The target was the carrier domain of surfactin synthase subunit 2 from Bacillus subtilis.

Target sequence: APKTESEKKLAEIWEGILGVKAGVTDNFFMIGGHSLKAMMMTAKIQEHFHKEVPIKVLFEKPTIQELALYLEENE

Starting antibody Fv, numbered sequentially along each chain: VH: EVQLQQPGPVLVKPGPSVKISCKASGFTITDYVMHWVKQSHGKSLEWIGLVLPSYNLLYYNQQFKGKATLTVDTSSSTAYMDLNSLTSEDSAVYYCTRHPEDDLVFDVWGTGTTVTVSS VL: QIVLTQSPALMAASPGEKVTITCSVSSSVSIAPLHWYQQKSETSPKPWIYGTSNLASGVPVRFSGSGSGTSYSLTISSMEAEDAATYYCQQSFLPPLTFGGGTKLEIK

Folding the sequences together gives this model.
Amino acid sequence: APKTESEKKLAEIWEGILGVKAGVTDNFFMIGGHSLKAMMMTAKIQEHFHKEVPIKVLFEKPTIQELALYLEENE
Amino acid sequence: EVQLQQPGPVLVKPGPSVKISCKASGFTITDYVMHWVKQSHGKSLEWIGLVLPSYNLLYYNQQFKGKATLTVDTSSSTAYMDLNSLTSEDSAVYYCTRHPEDDLVFDVWGTGTTVTVSS
Amino acid sequence: QIVLTQSPALMAASPGEKVTITCSVSSSVSIAPLHWYQQKSETSPKPWIYGTSNLASGVPVRFSGSGSGTSYSLTISSMEAEDAATYYCQQSFLPPLTFGGGTKLEIK
């Protein structure tokens, strides 16, 4: 379950894009993600976190937990 | 009938820009992802980028960032691509194409616009 | 970016022959799903096979697609003259979206 504010925001973004609830260790690309949905996620991250995240980061950090840590470290 | 109509061939001089239209008919343009693809003479297809209007998403192939500008006018059901700073290397056939959000295959292609940049 | 290599670049087949065209990825990462397009001279590409193995609407059943991981193929069980065209594979897994270099298939 999401615990941090970043994890909770990402969980809502993922649910909106993927149509399913994701656990914080679920791999985006294993639960219905693909290139278009990854591009959609970068737009939502910019909207809600005010950060421009390179799309390669989403492929390198494909879980909510990993991506939340990335966003918190790169404030 | 579902169609993407593009203008016929254009001949332009190096330096200025050209704006290519892609008129959608037979479907609601905001339900689809609009893409542009370049095909140089005798060469493969190169992806330029996409616009998904319903999500305010605009994404470019890095190779074309700064060269191409993509827009969609939903009121006229028309996608546009503006190519700037034209050189002979921009001479190609340019296609618009689409796919729905849930299927990533380009199911309908535009008629293609041949751009020839003179020397 | 993911480079797709098609083989052969050019081939010819007689009516009735089996044709196999391949598309392979430059990396070790799986790129499913993979799509195929047919393009005839001076016309726009048409979707032909999508999601690796699904025939697009109107595509004859003599065509099939297969593959996984780093290697994919388009097969024509029995060549017909109307099948002469250029075939392109395309991956939509990792941006930028990329196409193979094409295989020009001619009728003998």
């Amino acid at each position: 379950a999401p615990k941090t504010e970043s994890e909770k925001k990402l969980a809502e973004i993922w649910e909106g894009i993927l149509g399913v609830k994701a656990g914080v260790t679920d791999n985006f690309f294993m639960i219905g993600g693909h290139s278009l949905k990854a591009m959609m996620m970068t737009a939502k991250i910019q909207e809600h976190f005010h950060k421009e995240v390179p799309i390669k980061v989403l492929f390198e950090k494909p879980t909510i937990q990993e991506l939340a840590l990335y966003l918190e470290e790169n404030e | 009938e579902v169609q993407l109509q593009q203008p016929g061939p254009v001949l332009v001089k190096p330096g200025p820009s050209v704006k290519i239209s892609c008129k959608a008919s037979g479907f609601t343009i905001t339900d689809y992802v609009m893409h542009w693809v370049k095909q140089s003479h005798g060469k493969s297809l190169e992806w330029i980028g996409l616009v998904l209007p319903s999500y305010n998403l605009l994404y470019y192939n890095q190779q074309f960032k700064g060269k191409a500008t993509l827009t969609v006018d939903t009121s006229s059901s028309t996608a546009y691509m503006d190519l700037n700073s034209l050189t002979s290397e921009d001479s190609a056939v340019y296609y618009c194409t689409r796919h729905p959000e849930d299927d990533l295959v380009f199911d309908v292609w535009g008629t293609g616009t041949t751009v020839t940049v003179s020397s | 970016q993911i480079v797709l290599t098609q083989s052969p670049a050019l081939m010819a087949a007689s009516p009735g022959e089996k044709v196999t065209i391949t598309c392979s990825v430059s990396s070790s990462v799986s790129i499913a799903p993979l799509h195929w397009y047919q393009q005839k001279s001076e016309t726009s590409p048409k979707p032909w096979i999508y999601g690796t193995s699904n025939l697009a609407s109107g595509v004859p059943v003599r065509f099939s697609g297969s593959g996984s991981g780093t290697s994919y193929s388009l097969t024509i069980s029995s060549m017909e003259a109307e099948d002469a065209a250029t075939y392109y594979c395309q991956q939509s897994f990792l941006p930028p979206l990329t196409f193979g270099g094409g295989t020009k298939l001619e009728i003998k």

All structures and binding effects described here came from computer modelling, not from measurement.

The first variant combined heavy-chain Tyr55Lys in CDR-H2 with light-chain Phe93Trp and Leu97Phe in CDR-L3. Tyr55 had rested against target Met40 and Lys44, Phe93 against target Phe59, and Leu97 had grazed target Ser35. Predicted binding was stronger, and this became the current lead. Trp93 reached target Phe29 as well as Phe59, Phe97 met target Ser35 and Met39, and Lys55 only brushed Met40. Heavy-chain Glu101 also gained target Leu36. The larger rings may have covered more nonpolar surface, though no edit was tested alone.

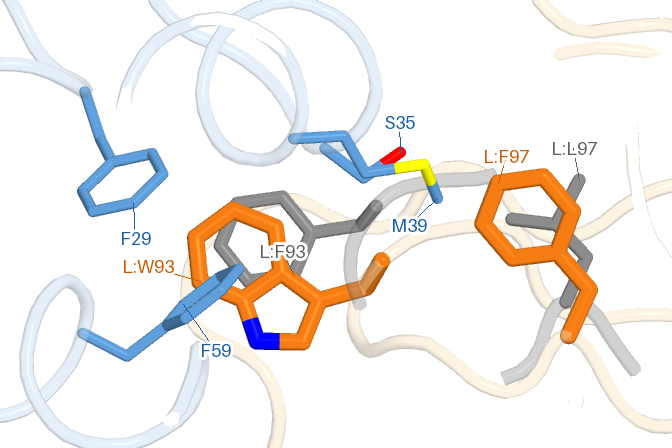
Light-chain Phe93Trp and Leu97Phe near target Phe29, Ser35, Met39 and Phe59, with old side chains gray, new ones orange and target residues blue. Throughout, dashed lines are the polar contacts of just the one model drawn; the description keeps to bonds found in a majority of the models.

The next variant made heavy-chain Val33Leu (CDR-H1) and Leu57Ile (CDR-H2) with light-chain Ser92Ile (CDR-L3). Val33 had touched target Leu36, Leu57 had lain against target Met39 and Met40, and the Ser92 backbone had hydrogen-bonded to target Ser35. Binding was predicted to be far weaker. The antibody could not be placed reliably, leaving no contacts to interpret. Added bulk or altered branching may have spoiled a close fit.

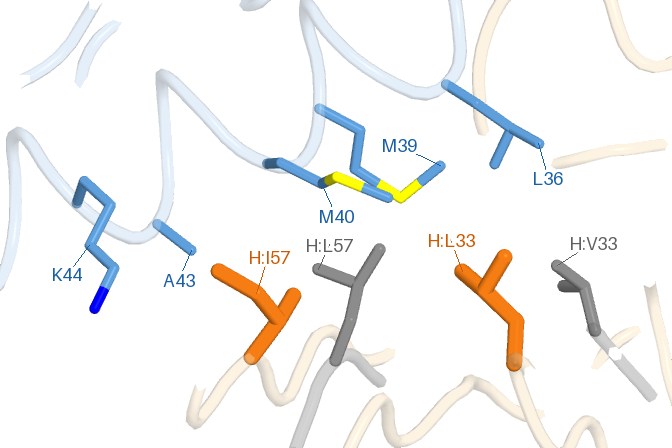
Heavy-chain Leu57Ile and Val33Leu beside target Leu36, Met39 and Met40.

Heavy-chain Leu57Phe changed only the residue lying against target Met39 and Met40. It strengthened predicted binding and was carried into the current lead. Phe57 kept both methionines, while contact with target Leu36 passed from heavy-chain Val33 and Glu101 to Leu50. An aromatic face probably suited the flexible, polarizable methionine side chains better than leucine did.

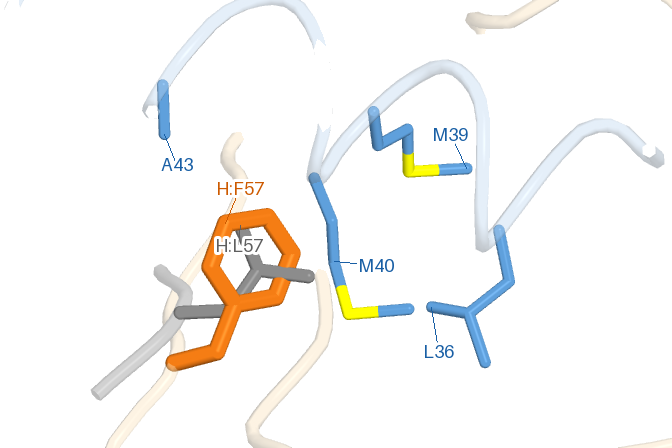
Heavy-chain Leu57Phe with target Leu36, Met39, Met40 and Ala43.

Heavy-chain Leu104Phe in CDR-H3 was then paired with light-chain Leu94Phe and Phe97Pro. Leu104 had contacted target His34, Leu94 target Lys56 and Phe59, and Phe97 target Ser35 and Met39. The result was much weaker predicted binding. Phe104 met Ser35 and Leu36 instead of His34, Phe94 kept the same partners, and Pro97 just skimmed Met39. Proline may have distorted CDR-L3, or the new rings may have crowded the interface.

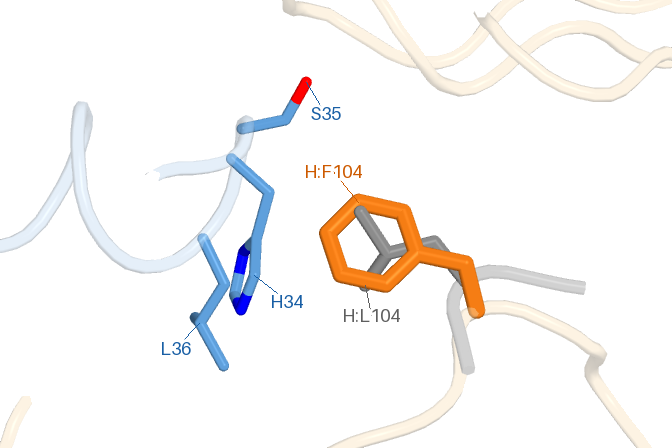
Heavy-chain Leu104Phe near target His34, Ser35 and Leu36.

Heavy-chain Leu52Tyr enlarged a CDR-H2 residue that had grazed target Met40. Predicted binding was essentially unchanged, and the current lead stood. Tyr52 settled against target Leu36 and Met40, but heavy-chain Tyr59 lost target Ile55, so the gain and loss may have offset each other.

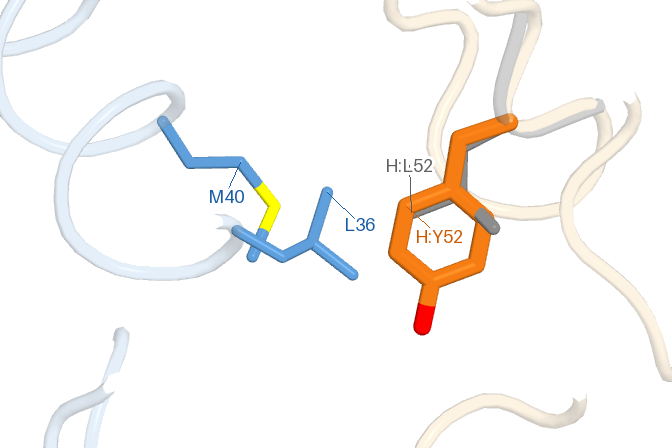
Heavy-chain Leu52Tyr next to target Leu36 and Met40.

Heavy-chain Phe57Ile replaced the ring spanning target Met39 and Met40. This made predicted binding far weaker. Ile57 held only Met40, and heavy-chain Trp47 also lost Met39, although Glu101 regained target Leu36. Isoleucine branches close to the backbone and apparently could not cover both methionines as leucine and phenylalanine had. That may also have contributed to the earlier result with Leu57Ile.

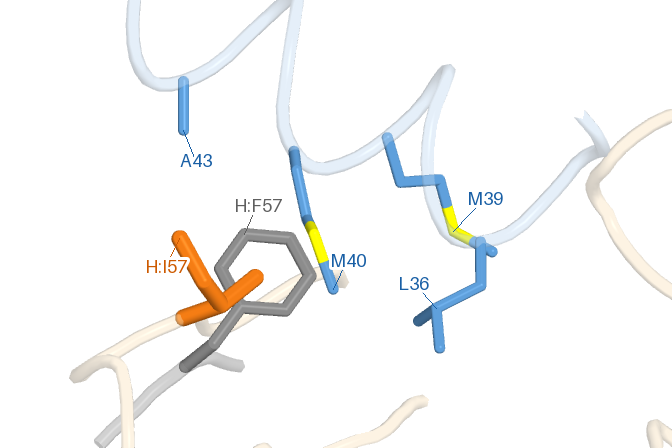
Heavy-chain Phe57Ile with target Leu36, Met39, Met40 and Ala43.

Another variant joined heavy-chain His99Ser in CDR-H3 to light-chain Phe97Met. His99 had brushed target Leu36, and Phe97 had sat against target Ser35 and Met39. Predicted binding came out stronger, and both edits entered the current lead. Ser99 had no persistent contact and Met97 only a faint one with Met39. However, heavy-chain Leu52, Phe57 and Glu101 all closed on Leu36, while Leu104 left target His34. Removing bulk may have let the neighbors settle around Leu36, though neither edit could be credited alone.

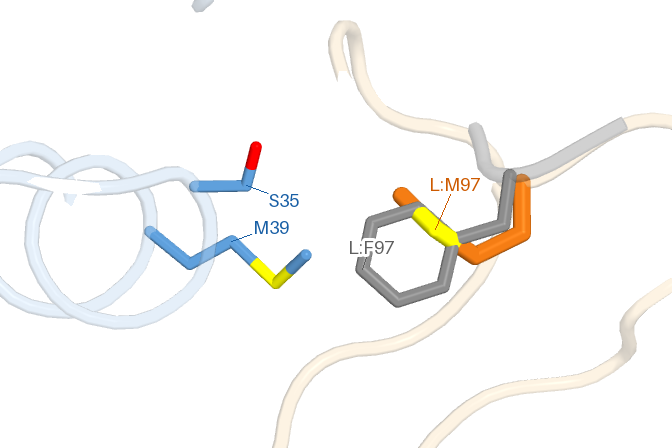
Light-chain Phe97Met beside target Ser35 and Met39.

Heavy-chain Phe57Glu and Tyr59Ser, both in CDR-H2, came together with light-chain Trp93Leu. Phe57 had covered target Leu36, Met39 and Met40, and Tyr59 target Met39 and Ile55. Trp93 had touched target Phe29 and Phe59, with a backbone hydrogen bond to Ser35. Predicted binding weakened sharply. No dependable arrangement of the complex emerged, plausibly because the aromatic cover was stripped away and a charge faced a hydrophobic patch.

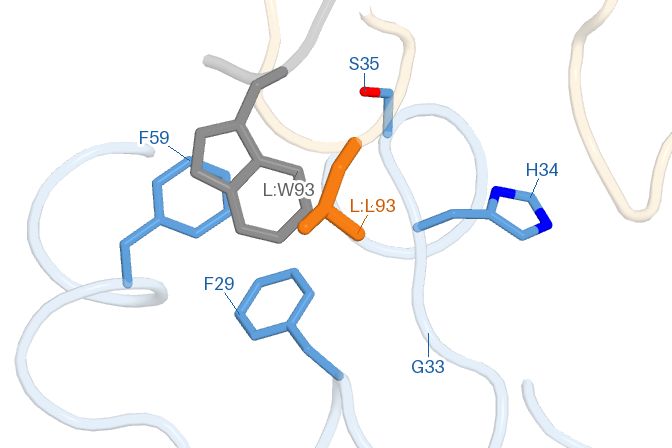
Light-chain Trp93Leu near target Phe29, Ser35 and Phe59.

Heavy-chain Leu52Phe was tried with light-chain Met97Ile. Leu52 had rested on target Leu36, and Met97 had skimmed target Met39. The pair gave weaker predicted binding. Phe52 touched both Leu36 and target Met40, while Ile97 made no lasting contact. Since tyrosine had been tolerated at 52 in an earlier background, the branched isoleucine was a possible cause, but the contacts did not settle it.

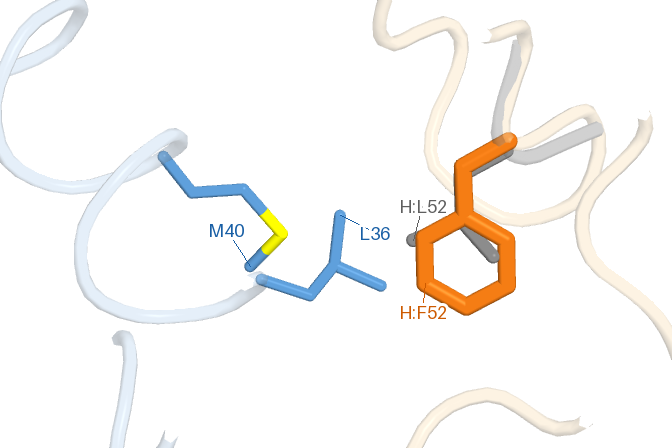
Heavy-chain Leu52Phe next to target Leu36 and Met40.

Light-chain Pro95Gln altered the CDR-L3 residue nestled among target Ser35, Met39, Ile55 and Phe59. Predicted binding became far weaker. Gln95 hydrogen-bonded to Ser35 and kept Met39 and Ile55, but lost Phe59. The backbone bond from light-chain Trp93 to Ser35 disappeared, as did the contact of heavy-chain Leu52 with target Leu36. Proline probably both filled this nonpolar site and shaped the loop, roles a new hydrogen bond could not replace.

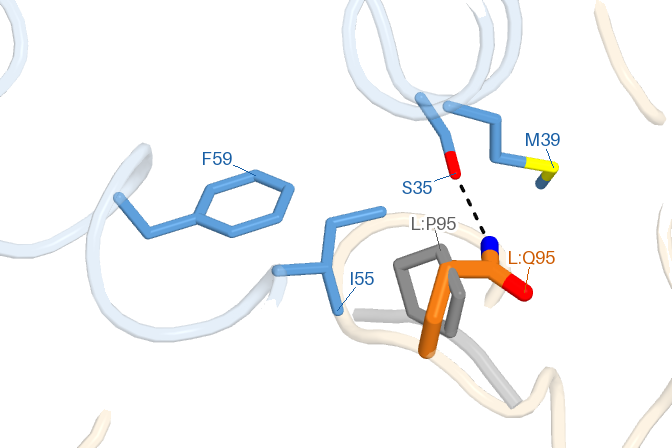
Light-chain Pro95Gln among target Ser35, Met39, Ile55 and Phe59.

Heavy-chain Lys55Asp was combined with light-chain Ser30Pro in CDR-L1. Lys55 had leaned on target Met40, whereas Ser30 had no regular target partner. There was little change in predicted binding, and neither edit was kept. Neither new residue engaged the target consistently, suggesting that both positions were peripheral.

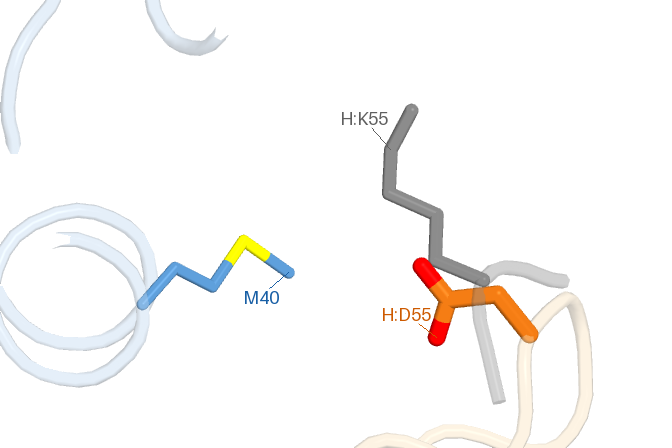
Heavy-chain Lys55Asp near target Met40.

Heavy-chain Lys55Asp was also tested alone, reversing the charge of the residue that touched target Met40. Predicted binding stayed about the same. Asp55 fell out of contact, so the lysine's touch on Met40 and its charge seemed to contribute little.

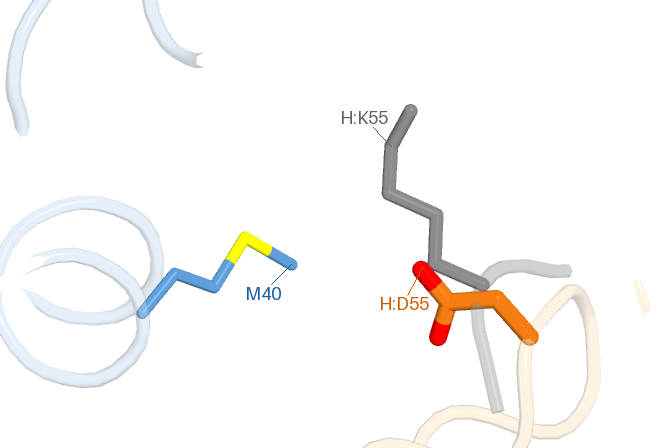
Heavy-chain Lys55Asp, as a single edit, beside target Met40.

Heavy-chain Asp102Glu lengthened a CDR-H3 residue that had glanced against target His34. It left predicted binding level with the current lead. Glu102 made the same marginal contact, so the extra methylene apparently reached nothing useful.

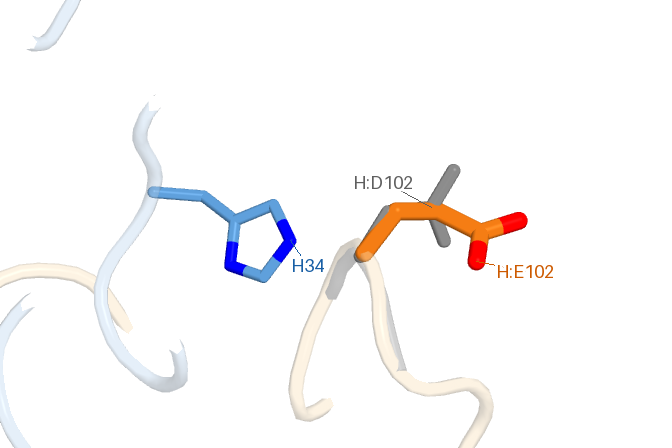
Heavy-chain Asp102Glu next to target His34.

Heavy-chain Lys55Asp returned alongside light-chain Pro33Lys in CDR-L1. Lys55 had contacted target Met40, and Pro33 had stood clear of the target. No appreciable shift in predicted binding followed. Asp55 grazed Met40 and Lys33 found no stable partner, consistent with charges being tolerated outside the core.

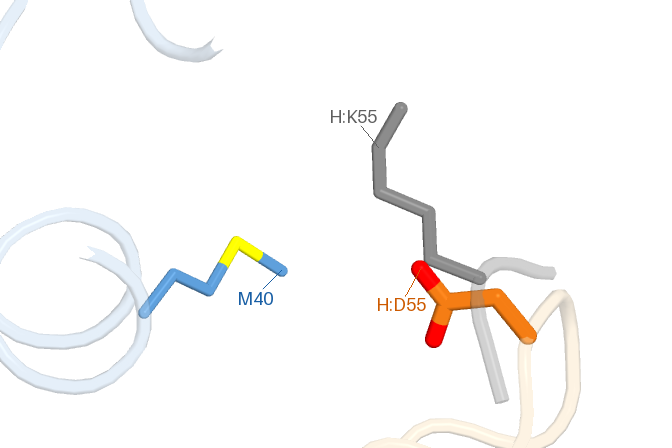
Heavy-chain Lys55Asp shown with target Met40.

Heavy-chain Tyr59Phe was made with light-chain Pro95Gly. Tyr59 had touched target Met39 and Ile55, and Pro95 those residues plus target Ser35 and Phe59. Predicted binding was much weaker. Phe59 of the heavy chain kept only Met39, while Gly95 lost the target's Phe59 and merely brushed the others. Contact with target Leu36 moved from heavy-chain Leu52 to Leu104. Given the glutamine result, losing proline's ring and rigidity was the likelier cause, though the missing tyrosine hydroxyl may have contributed.

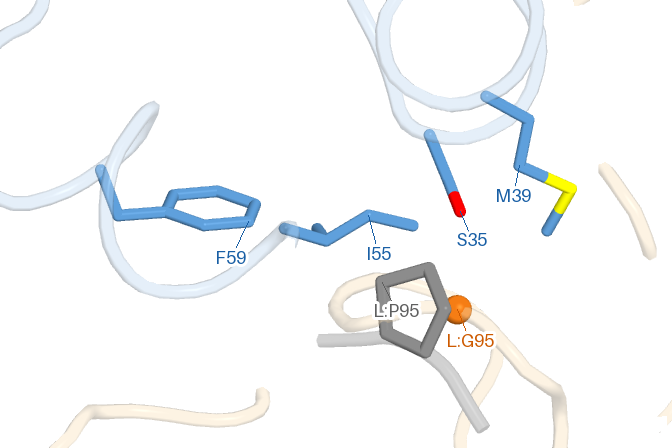
Light-chain Pro95Gly among target Ser35, Met39, Ile55 and Phe59.

Heavy-chain Asp102Glu was paired with light-chain Leu34Ile. Asp102 had skimmed target His34, and Leu34, in CDR-L1, had made no sustained target contact. Binding was predicted to be about the same. Glu102 still only grazed His34 and Ile34 stayed off the target, so these conservative swaps probably left the interface undisturbed.

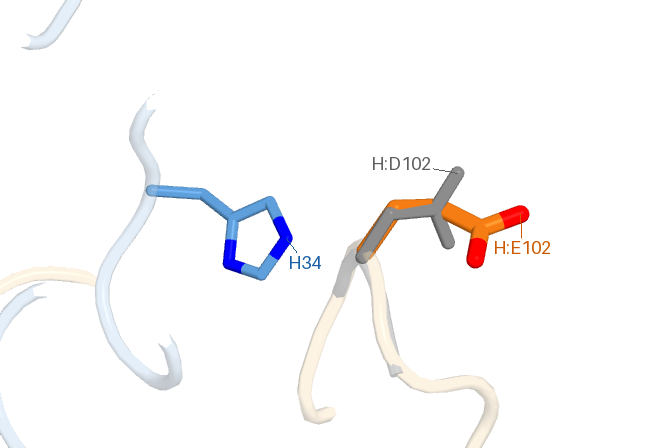
Heavy-chain Asp102Glu beside target His34.

The best design overall carried heavy-chain Tyr55Lys, Leu57Phe and His99Ser with light-chain Phe93Trp and Leu97Met, the last reached by way of phenylalanine. Its predicted binding was far stronger than the starting design's, and its interface was modelled with confidence.

Final sequence: VH: EVQLQQPGPVLVKPGPSVKISCKASGFTITDYVMHWVKQSHGKSLEWIGLVLPSKNFLYYNQQFKGKATLTVDTSSSTAYMDLNSLTSEDSAVYYCTRSPEDDLVFDVWGTGTTVTVSS VL: QIVLTQSPALMAASPGEKVTITCSVSSSVSIAPLHWYQQKSETSPKPWIYGTSNLASGVPVRFSGSGSGTSYSLTISSMEAEDAATYYCQQSWLPPMTFGGGTKLEIK

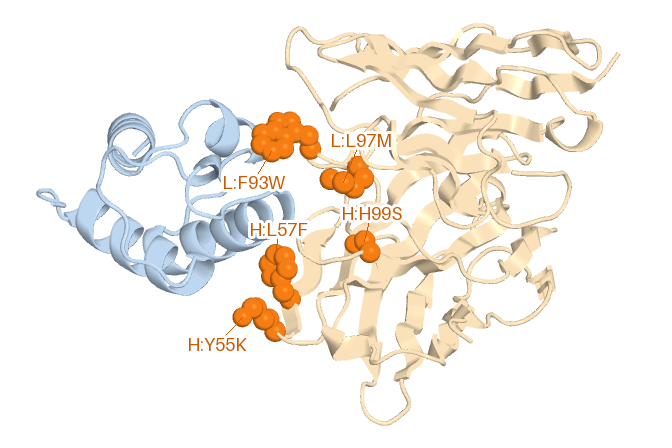
The final complex, with the target pale blue, the binder pale orange and side chains that differ from the start as orange spheres.

The predictions favored close nonpolar coverage of the target's helical residues Leu36, Met39, Met40, Ile55, Phe59 and Phe29. On the heavy chain, phenylalanine was the best residue tried at 57, spanning Leu36 and both methionines, supported by Leu50, Leu52, Tyr59 and Glu101. On the light chain, the modelled interface relied on compact, rigid Pro95, with Trp93 against the target's phenylalanines, Leu94 against target Lys56 and Phe59, and backbone hydrogen bonds from positions 92 and 93 to target Ser35. A small serine at heavy-chain 99 and a flexible methionine at light-chain 97 were favored as a pair.

The predictions argued against isoleucine at heavy-chain 57 and against replacing light-chain Pro95. Less certainly, because these edits came in groups, they disfavored trading the core aromatics for smaller or polar residues and placing proline or isoleucine at light-chain 97. The substitutions tried at heavy-chain 102 and light-chain 30, 33 and 34, and charge reversal at heavy-chain 55, made little predicted difference.